# Single edits to a minibinder against PurQ

The target is the phosphoribosylformylglycinamidine synthase subunit PurQ from a Marine Group I thaumarchaeote.

Target sequence: MKTVIIIFPGSNCDNEMERFLHKFSGVKPILVWHKETTIPDADLYVIPGGFSYGDYLRVGALANLSPIMKEIKRVAKEGQKILGICNGFQILCEAGLLPGTLRINRTQKFICKPVTIYRGYDRYNIPIAHAEGNYYHPHPAKVGIAFTYADDVNGSTNYIAGVANNNVLGMMPHPERAFESYHCSQDGFEVLENFYGRRSEIN

Starting binder sequence: QRELSEEAKFFYKEAKEFIDDISEHYENVDELKKIKKIIKEAEKGYTGYEEMQEVFKNLYEFVEELMEEKEKR

All structures here are predicted, and every binding outcome is computed from them rather than measured.

Mutant 1. With arginine in place of the binder's Tyr26, the predicted interaction with the target is essentially unaffected. This loop tyrosine lies against the target's Leu65 and hydrogen-bonds to its backbone, whereas arginine finds no lasting partner. The tyrosine's contacts therefore seem dispensable, and the starting design remains the current lead.

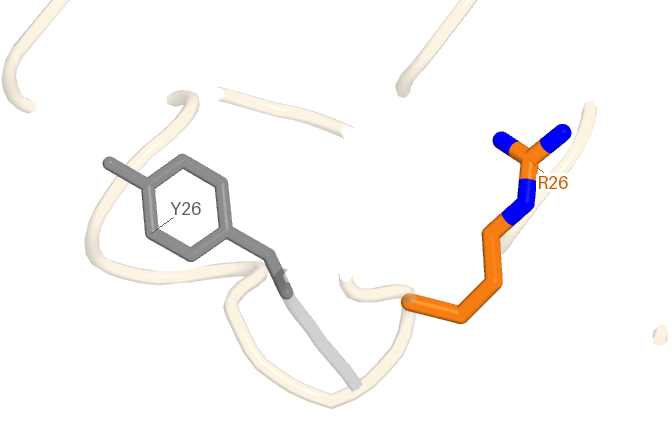
Arginine in place of Tyr26, with the old binder overlaid on the new pose; close-ups show the old side chain in gray, the new in orange and target residues in blue, though none is near enough to draw here. These views use one predicted model apiece and draw its polar contacts as dashes; the discussion ignores those that don't recur across predictions.

Mutant 2. Carrying glutamate in place of Tyr26, the binder forms a modelled interaction that roughly matches that of the current lead. Glutamate also gives up the hydrogen bond and the packing at the target's Leu65. Since either charge is tolerated, the position probably contributes little. Tyr26 stays.

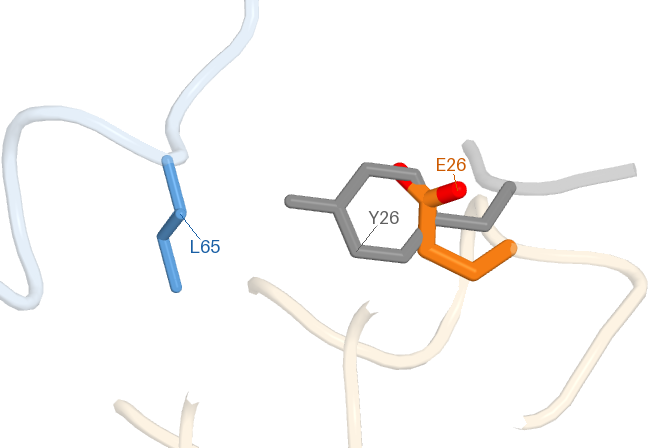
Glutamate in place of Tyr26, shown with the target's Leu65.

Mutant 3. The form with threonine in place of Lys34, in the binder's second helix, is predicted to perform on a par with the current lead. Lysine only grazes the target's Leu65, while the short, branched threonine settles against it. The added contact brings no evident benefit, and the edit is not kept.

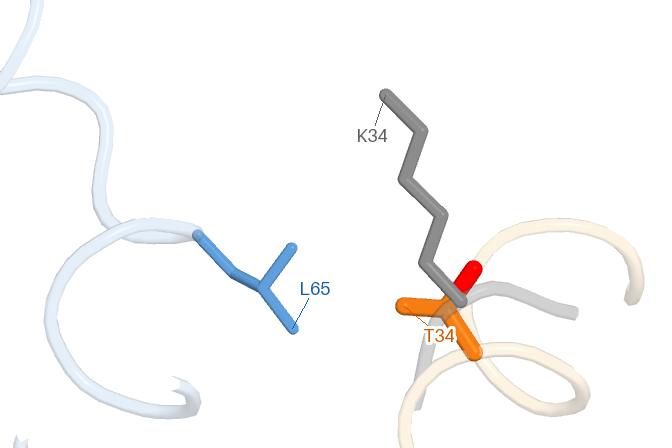
Threonine in place of Lys34, shown with the target's Leu65.

Mutant 4. With isoleucine in place of Ala15, in the binder's first helix, predicted engagement with the target intensifies greatly. Alanine scarcely reaches the target's Tyr53 and Leu57, but isoleucine rests against Leu57 and Leu62. Elsewhere, the binder's Asp21 gains packing with the target's His34, and the binder's Phe56 loses Leu57. The larger side chain probably fills a hydrophobic gap between the target leucines. This mutant becomes the current lead.

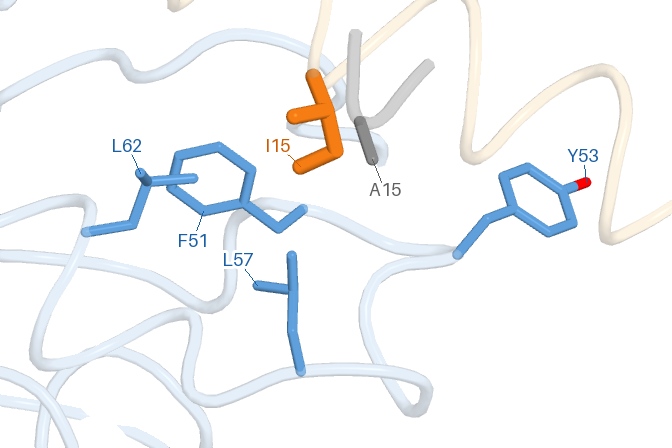
Isoleucine in place of Ala15, shown with the target's Phe51, Tyr53, Leu57 and Leu62.

Mutant 5. With glycine in place of Ile15, computed affinity declines sharply relative to the current lead. Glycine loses the target's Leu62 and only brushes Leu57. Other contacts shift too: the binder's Phe56 regains Leu57, but its Phe11 loses that residue, and its Glu7 loses a hydrogen bond to the target's Tyr56. Removing the side chain likely reopens the gap, and glycine may also loosen the helix. Ile15 is retained.

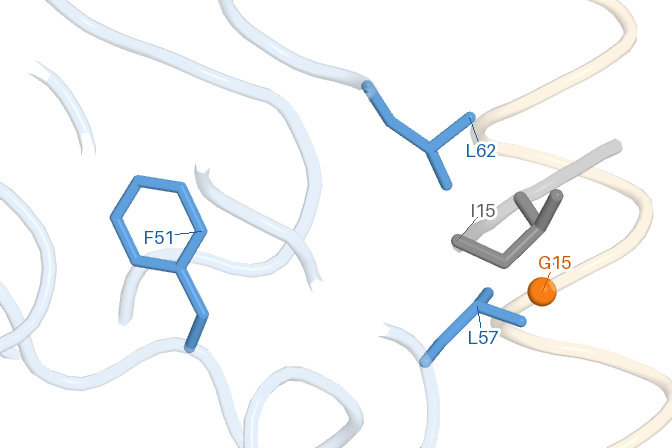
Glycine in place of Ile15, shown with the target's Phe51, Leu57 and Leu62.

Mutant 6. With arginine in place of Glu7, in the binder's first helix, the predicted interaction suffers badly. Glutamate lies against the target's Tyr56 and hydrogen-bonds to it, while arginine holds no consistent contact. The edit also reverses the charge and lengthens the side chain, so the lost contacts need not be the cause. The current lead is unchanged.

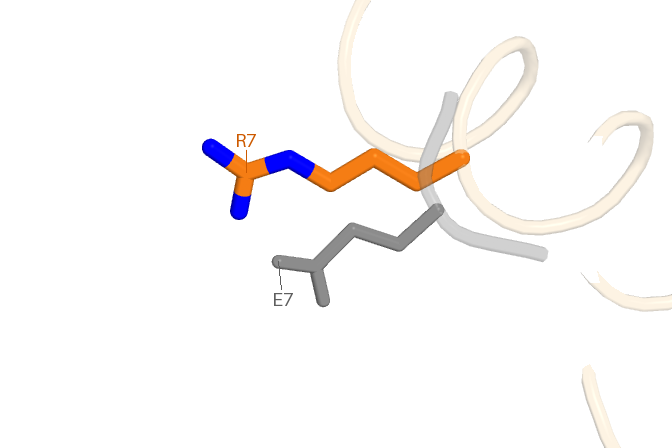
Arginine in place of Glu7, with the old binder overlaid on the new pose and no target residue near enough to draw.

Mutant 7. Carrying tryptophan in place of Phe18, in the first helix, the binder forms a modelled interaction stronger than that of the current lead. Phenylalanine sits among the target's Pro9, His34, Leu62 and Ala63. Tryptophan keeps these neighbours, extends to Phe8 and Phe51, and hydrogen-bonds to Ser66. The indole seems to suit this pocket by filling more of it and offering a ring NH, which phenylalanine lacks. This mutant, which also carries Ile15, becomes the current lead.

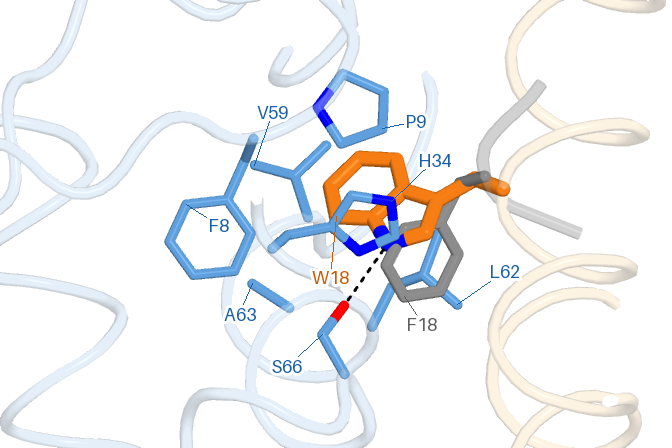
Tryptophan in place of Phe18, shown with the target's Phe8, Pro9, His34, Val59, Leu62, Ala63 and Ser66.

Mutant 8. The form with isoleucine in place of Leu4 is expected to perform about as well as the current lead. Neither side chain makes sustained contact with the target from this loop near the binder's N-terminus, so the exchange probably leaves the interface undisturbed. Leu4 stays.

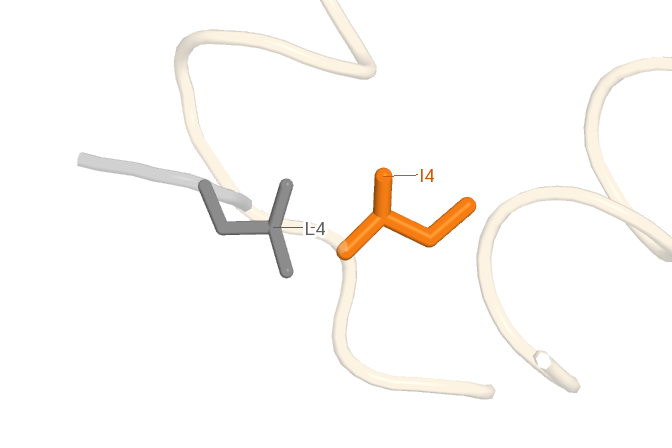
Isoleucine in place of Leu4, with the old binder overlaid on the new pose and no target residue near enough to draw.

Mutant 9. With tryptophan in place of Ile22, in the binder's first helix, predicted engagement fades drastically. Isoleucine nestles against Leu62 and Leu65 on a target helix. The mutant cannot be placed reliably on the target, so its contacts are unknown. A plausible reading is that the rigid indole is too large for a space that isoleucine already fills. The edit is dropped.

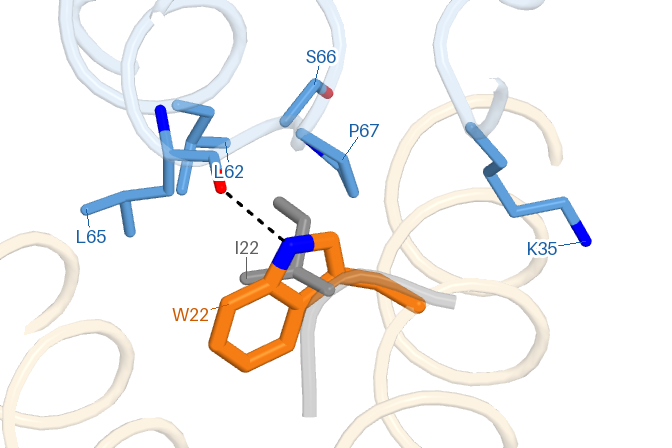
Tryptophan in place of Ile22, shown with the target's Lys35, Leu62, Leu65, Ser66 and Pro67.

Mutant 10. With phenylalanine in place of Ile22, computed affinity falls far below that of the current lead. Again the prediction yields no trustworthy arrangement to compare with isoleucine's fit against the target's Leu62 and Leu65. Both aromatic replacements are hydrophobic, which suggests that size and shape are the obstacle. Ile22 is retained.

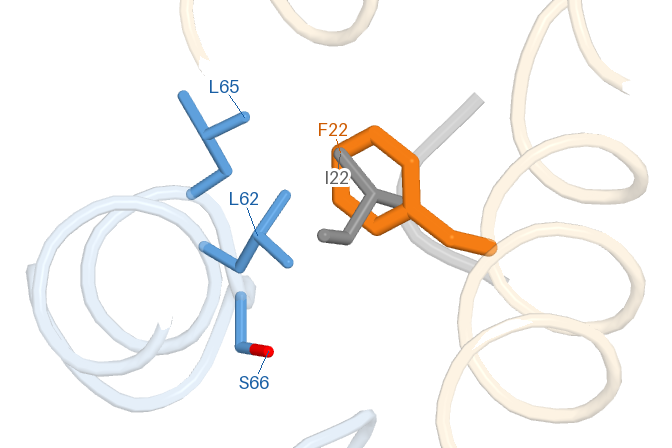
Phenylalanine in place of Ile22, shown with the target's Leu62, Leu65 and Ser66.

Mutant 11. With methionine in place of the binder's Trp18, the predicted interaction suffers. Methionine still reaches the target's Phe8, Pro9, His34 and Leu62, but loses Phe51, Ala63 and the hydrogen bond to Ser66. The binder's Glu14 gains packing and a hydrogen bond at the backbone of the target's Gly10, and its Glu17 meets Pro9. These gains apparently cannot make up for the broad indole ring, and Trp18 stays.

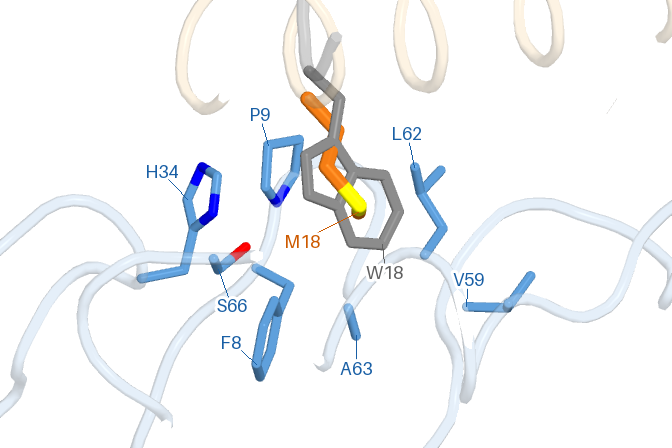
Methionine in place of Trp18, shown with the target's Phe8, Pro9, His34, Val59, Leu62, Ala63 and Ser66.

Mutant 12. Carrying methionine in place of Ile15, the binder forms a modelled interaction comparable to that of the current lead. In this comparison isoleucine touches the target's Tyr53, Leu57 and Leu62, and methionine keeps Tyr53 and Leu57. Taken with alanine and glycine, this suggests that hydrophobic bulk matters more here than branching or the particular contact with Leu62. Ile15 is kept.

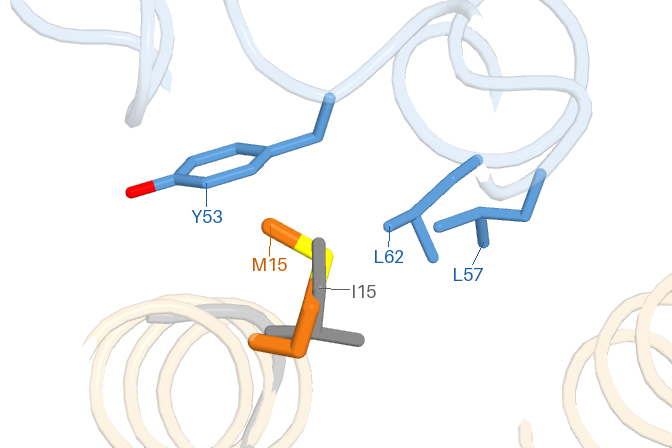
Methionine in place of Ile15, shown with the target's Tyr53, Leu57 and Leu62.

Mutant 13. The form with tyrosine in place of His25, at the end of the binder's first helix, is predicted to perform level with the current lead. Histidine leans on the target's Pro67, and the longer tyrosine adds Thr37 and Lys70. These polar neighbours may offer little to an aromatic ring, though the contacts alone do not explain the lack of gain. His25 stays.

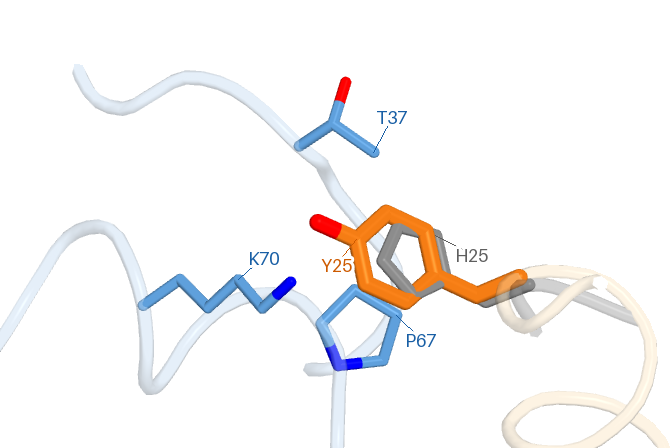
Tyrosine in place of His25, shown with the target's Thr37, Pro67 and Lys70.

Mutant 14. With valine in place of the binder's Trp18, predicted engagement fades steeply. Valine touches the target's Pro9, Tyr53 and Leu62, but loses Phe8, His34, Phe51, Ala63 and the Ser66 hydrogen bond. New contacts from the binder's Glu17 to Pro9 and its Ile38 to Leu62 do not compensate. The loss is larger than with methionine, consistent with a pocket that small side chains leave partly empty. Trp18 is retained.

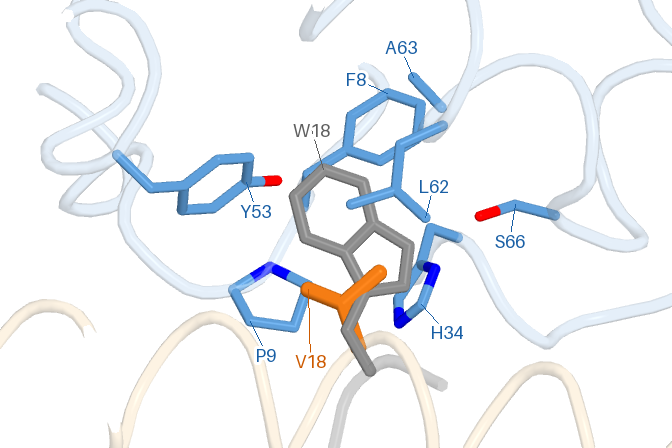
Valine in place of Trp18, shown with the target's Phe8, Pro9, His34, Tyr53, Leu62, Ala63 and Ser66.

Mutant 15. With aspartate in place of Glu7, computed affinity is on a par with that of the current lead. The shorter acid loses both the hydrogen bond and the packing with the target's Tyr56, while the binder's Trp18 picks up the target's Val59. Arginine loses the same contacts at great predicted cost, so its charge or bulk is the likelier problem, although the contacts do not reveal how. Glu7 stays.

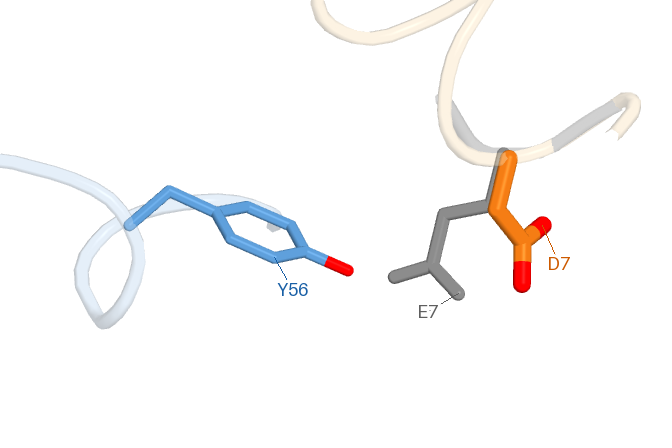
Aspartate in place of Glu7, shown with the target's Tyr56.

Mutant 16. With asparagine in place of Tyr46, in the binder's second helix, the predicted interaction suffers severely. Tyrosine rests against the target's Tyr56 and hydrogen-bonds to the backbone of Asp55, whereas the mutant has no dependable modelled position on the target. Asparagine is probably too short and polar to hold this loop, but the edit cannot separate the role of the ring from that of the hydroxyl. Tyr46 is kept.

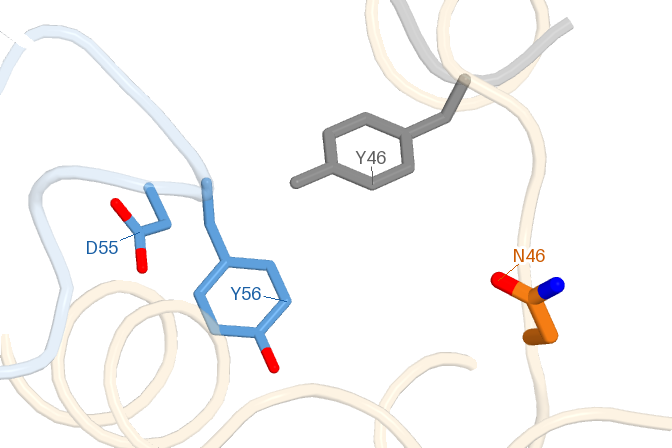
Asparagine in place of Tyr46, with the mutant overlaid on the earlier design's pose, shown with the target's Asp55 and Tyr56.

Mutant 17. Carrying threonine in place of Glu14, in the first helix, the binder forms a modelled interaction stronger than that of the current lead. Glutamate lies against the target's Tyr53 and hydrogen-bonds to it. Threonine gives up the bond, stays against the ring and adds Pro9. A compact, uncharged side chain may fit between these residues better than a carboxylate, which is costly to shield from water. This mutant becomes the current lead.

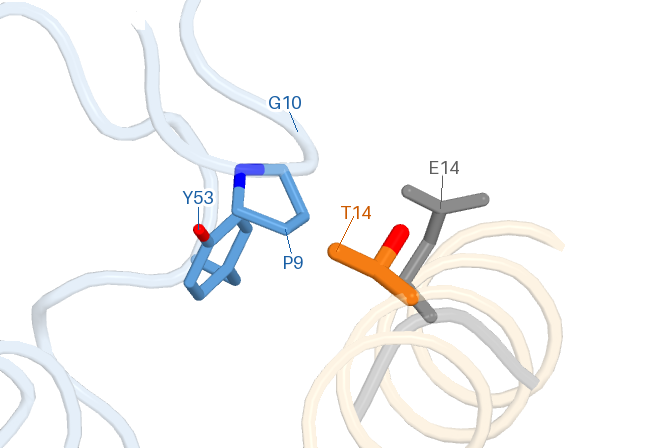
Threonine in place of Glu14, shown with the target's Pro9, Gly10 and Tyr53.

The best design overall is mutant 17, which combines Thr14, Ile15 and Trp18. It is predicted to bind far better than the starting design, and its interface is modelled with confidence.

Final binder sequence: QRELSEEAKFFYKTIKEWIDDISEHYENVDELKKIKKIIKEAEKGYTGYEEMQEVFKNLYEFVEELMEEKEKR

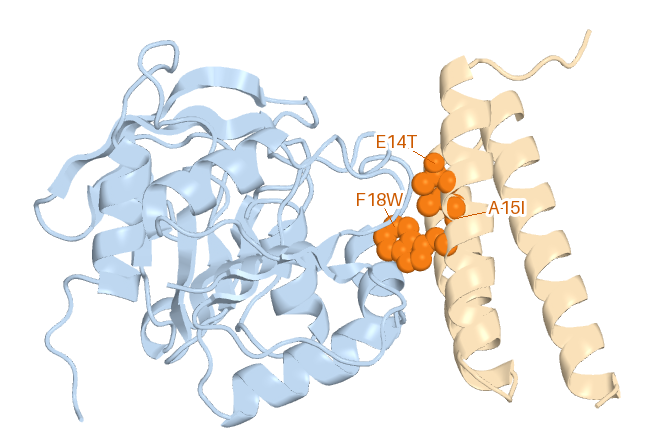
The whole final complex, with the target in pale blue, the binder in pale orange and the side chains that differ from the start as orange spheres.

Against this target, the predictions favor a closely fitted, largely hydrophobic face on the binder's first helix. Position 18 does best with tryptophan, which fills the pocket formed by the target's Phe8, Pro9, His34, Phe51, Leu62 and Ala63 and hydrogen-bonds to Ser66. Position 15 calls for a sizeable nonpolar side chain, isoleucine or methionine, against the target's Tyr53 and Leu57. Position 14 prefers threonine to glutamate beside the target's Pro9 and Tyr53, and position 22 prefers isoleucine to aromatic rings against Leu62 and Leu65. At the target's Asp55 and Tyr56, the predictions favor keeping the binder's Tyr46, while position 7 accepts either acidic residue.

Binder positions 4, 25, 26 and 34 are indifferent to the edits tried. The final model also shows salt bridges from the binder's Asp21 and Glu24 to the target's Lys35, and packing from the binder's Phe10, Phe11, Ile35 and Ile38, but no edit tests their worth. The predictions disfavor smaller side chains at 18, alanine or glycine at 15, aromatic bulk at 22, arginine at 7 and asparagine at 46.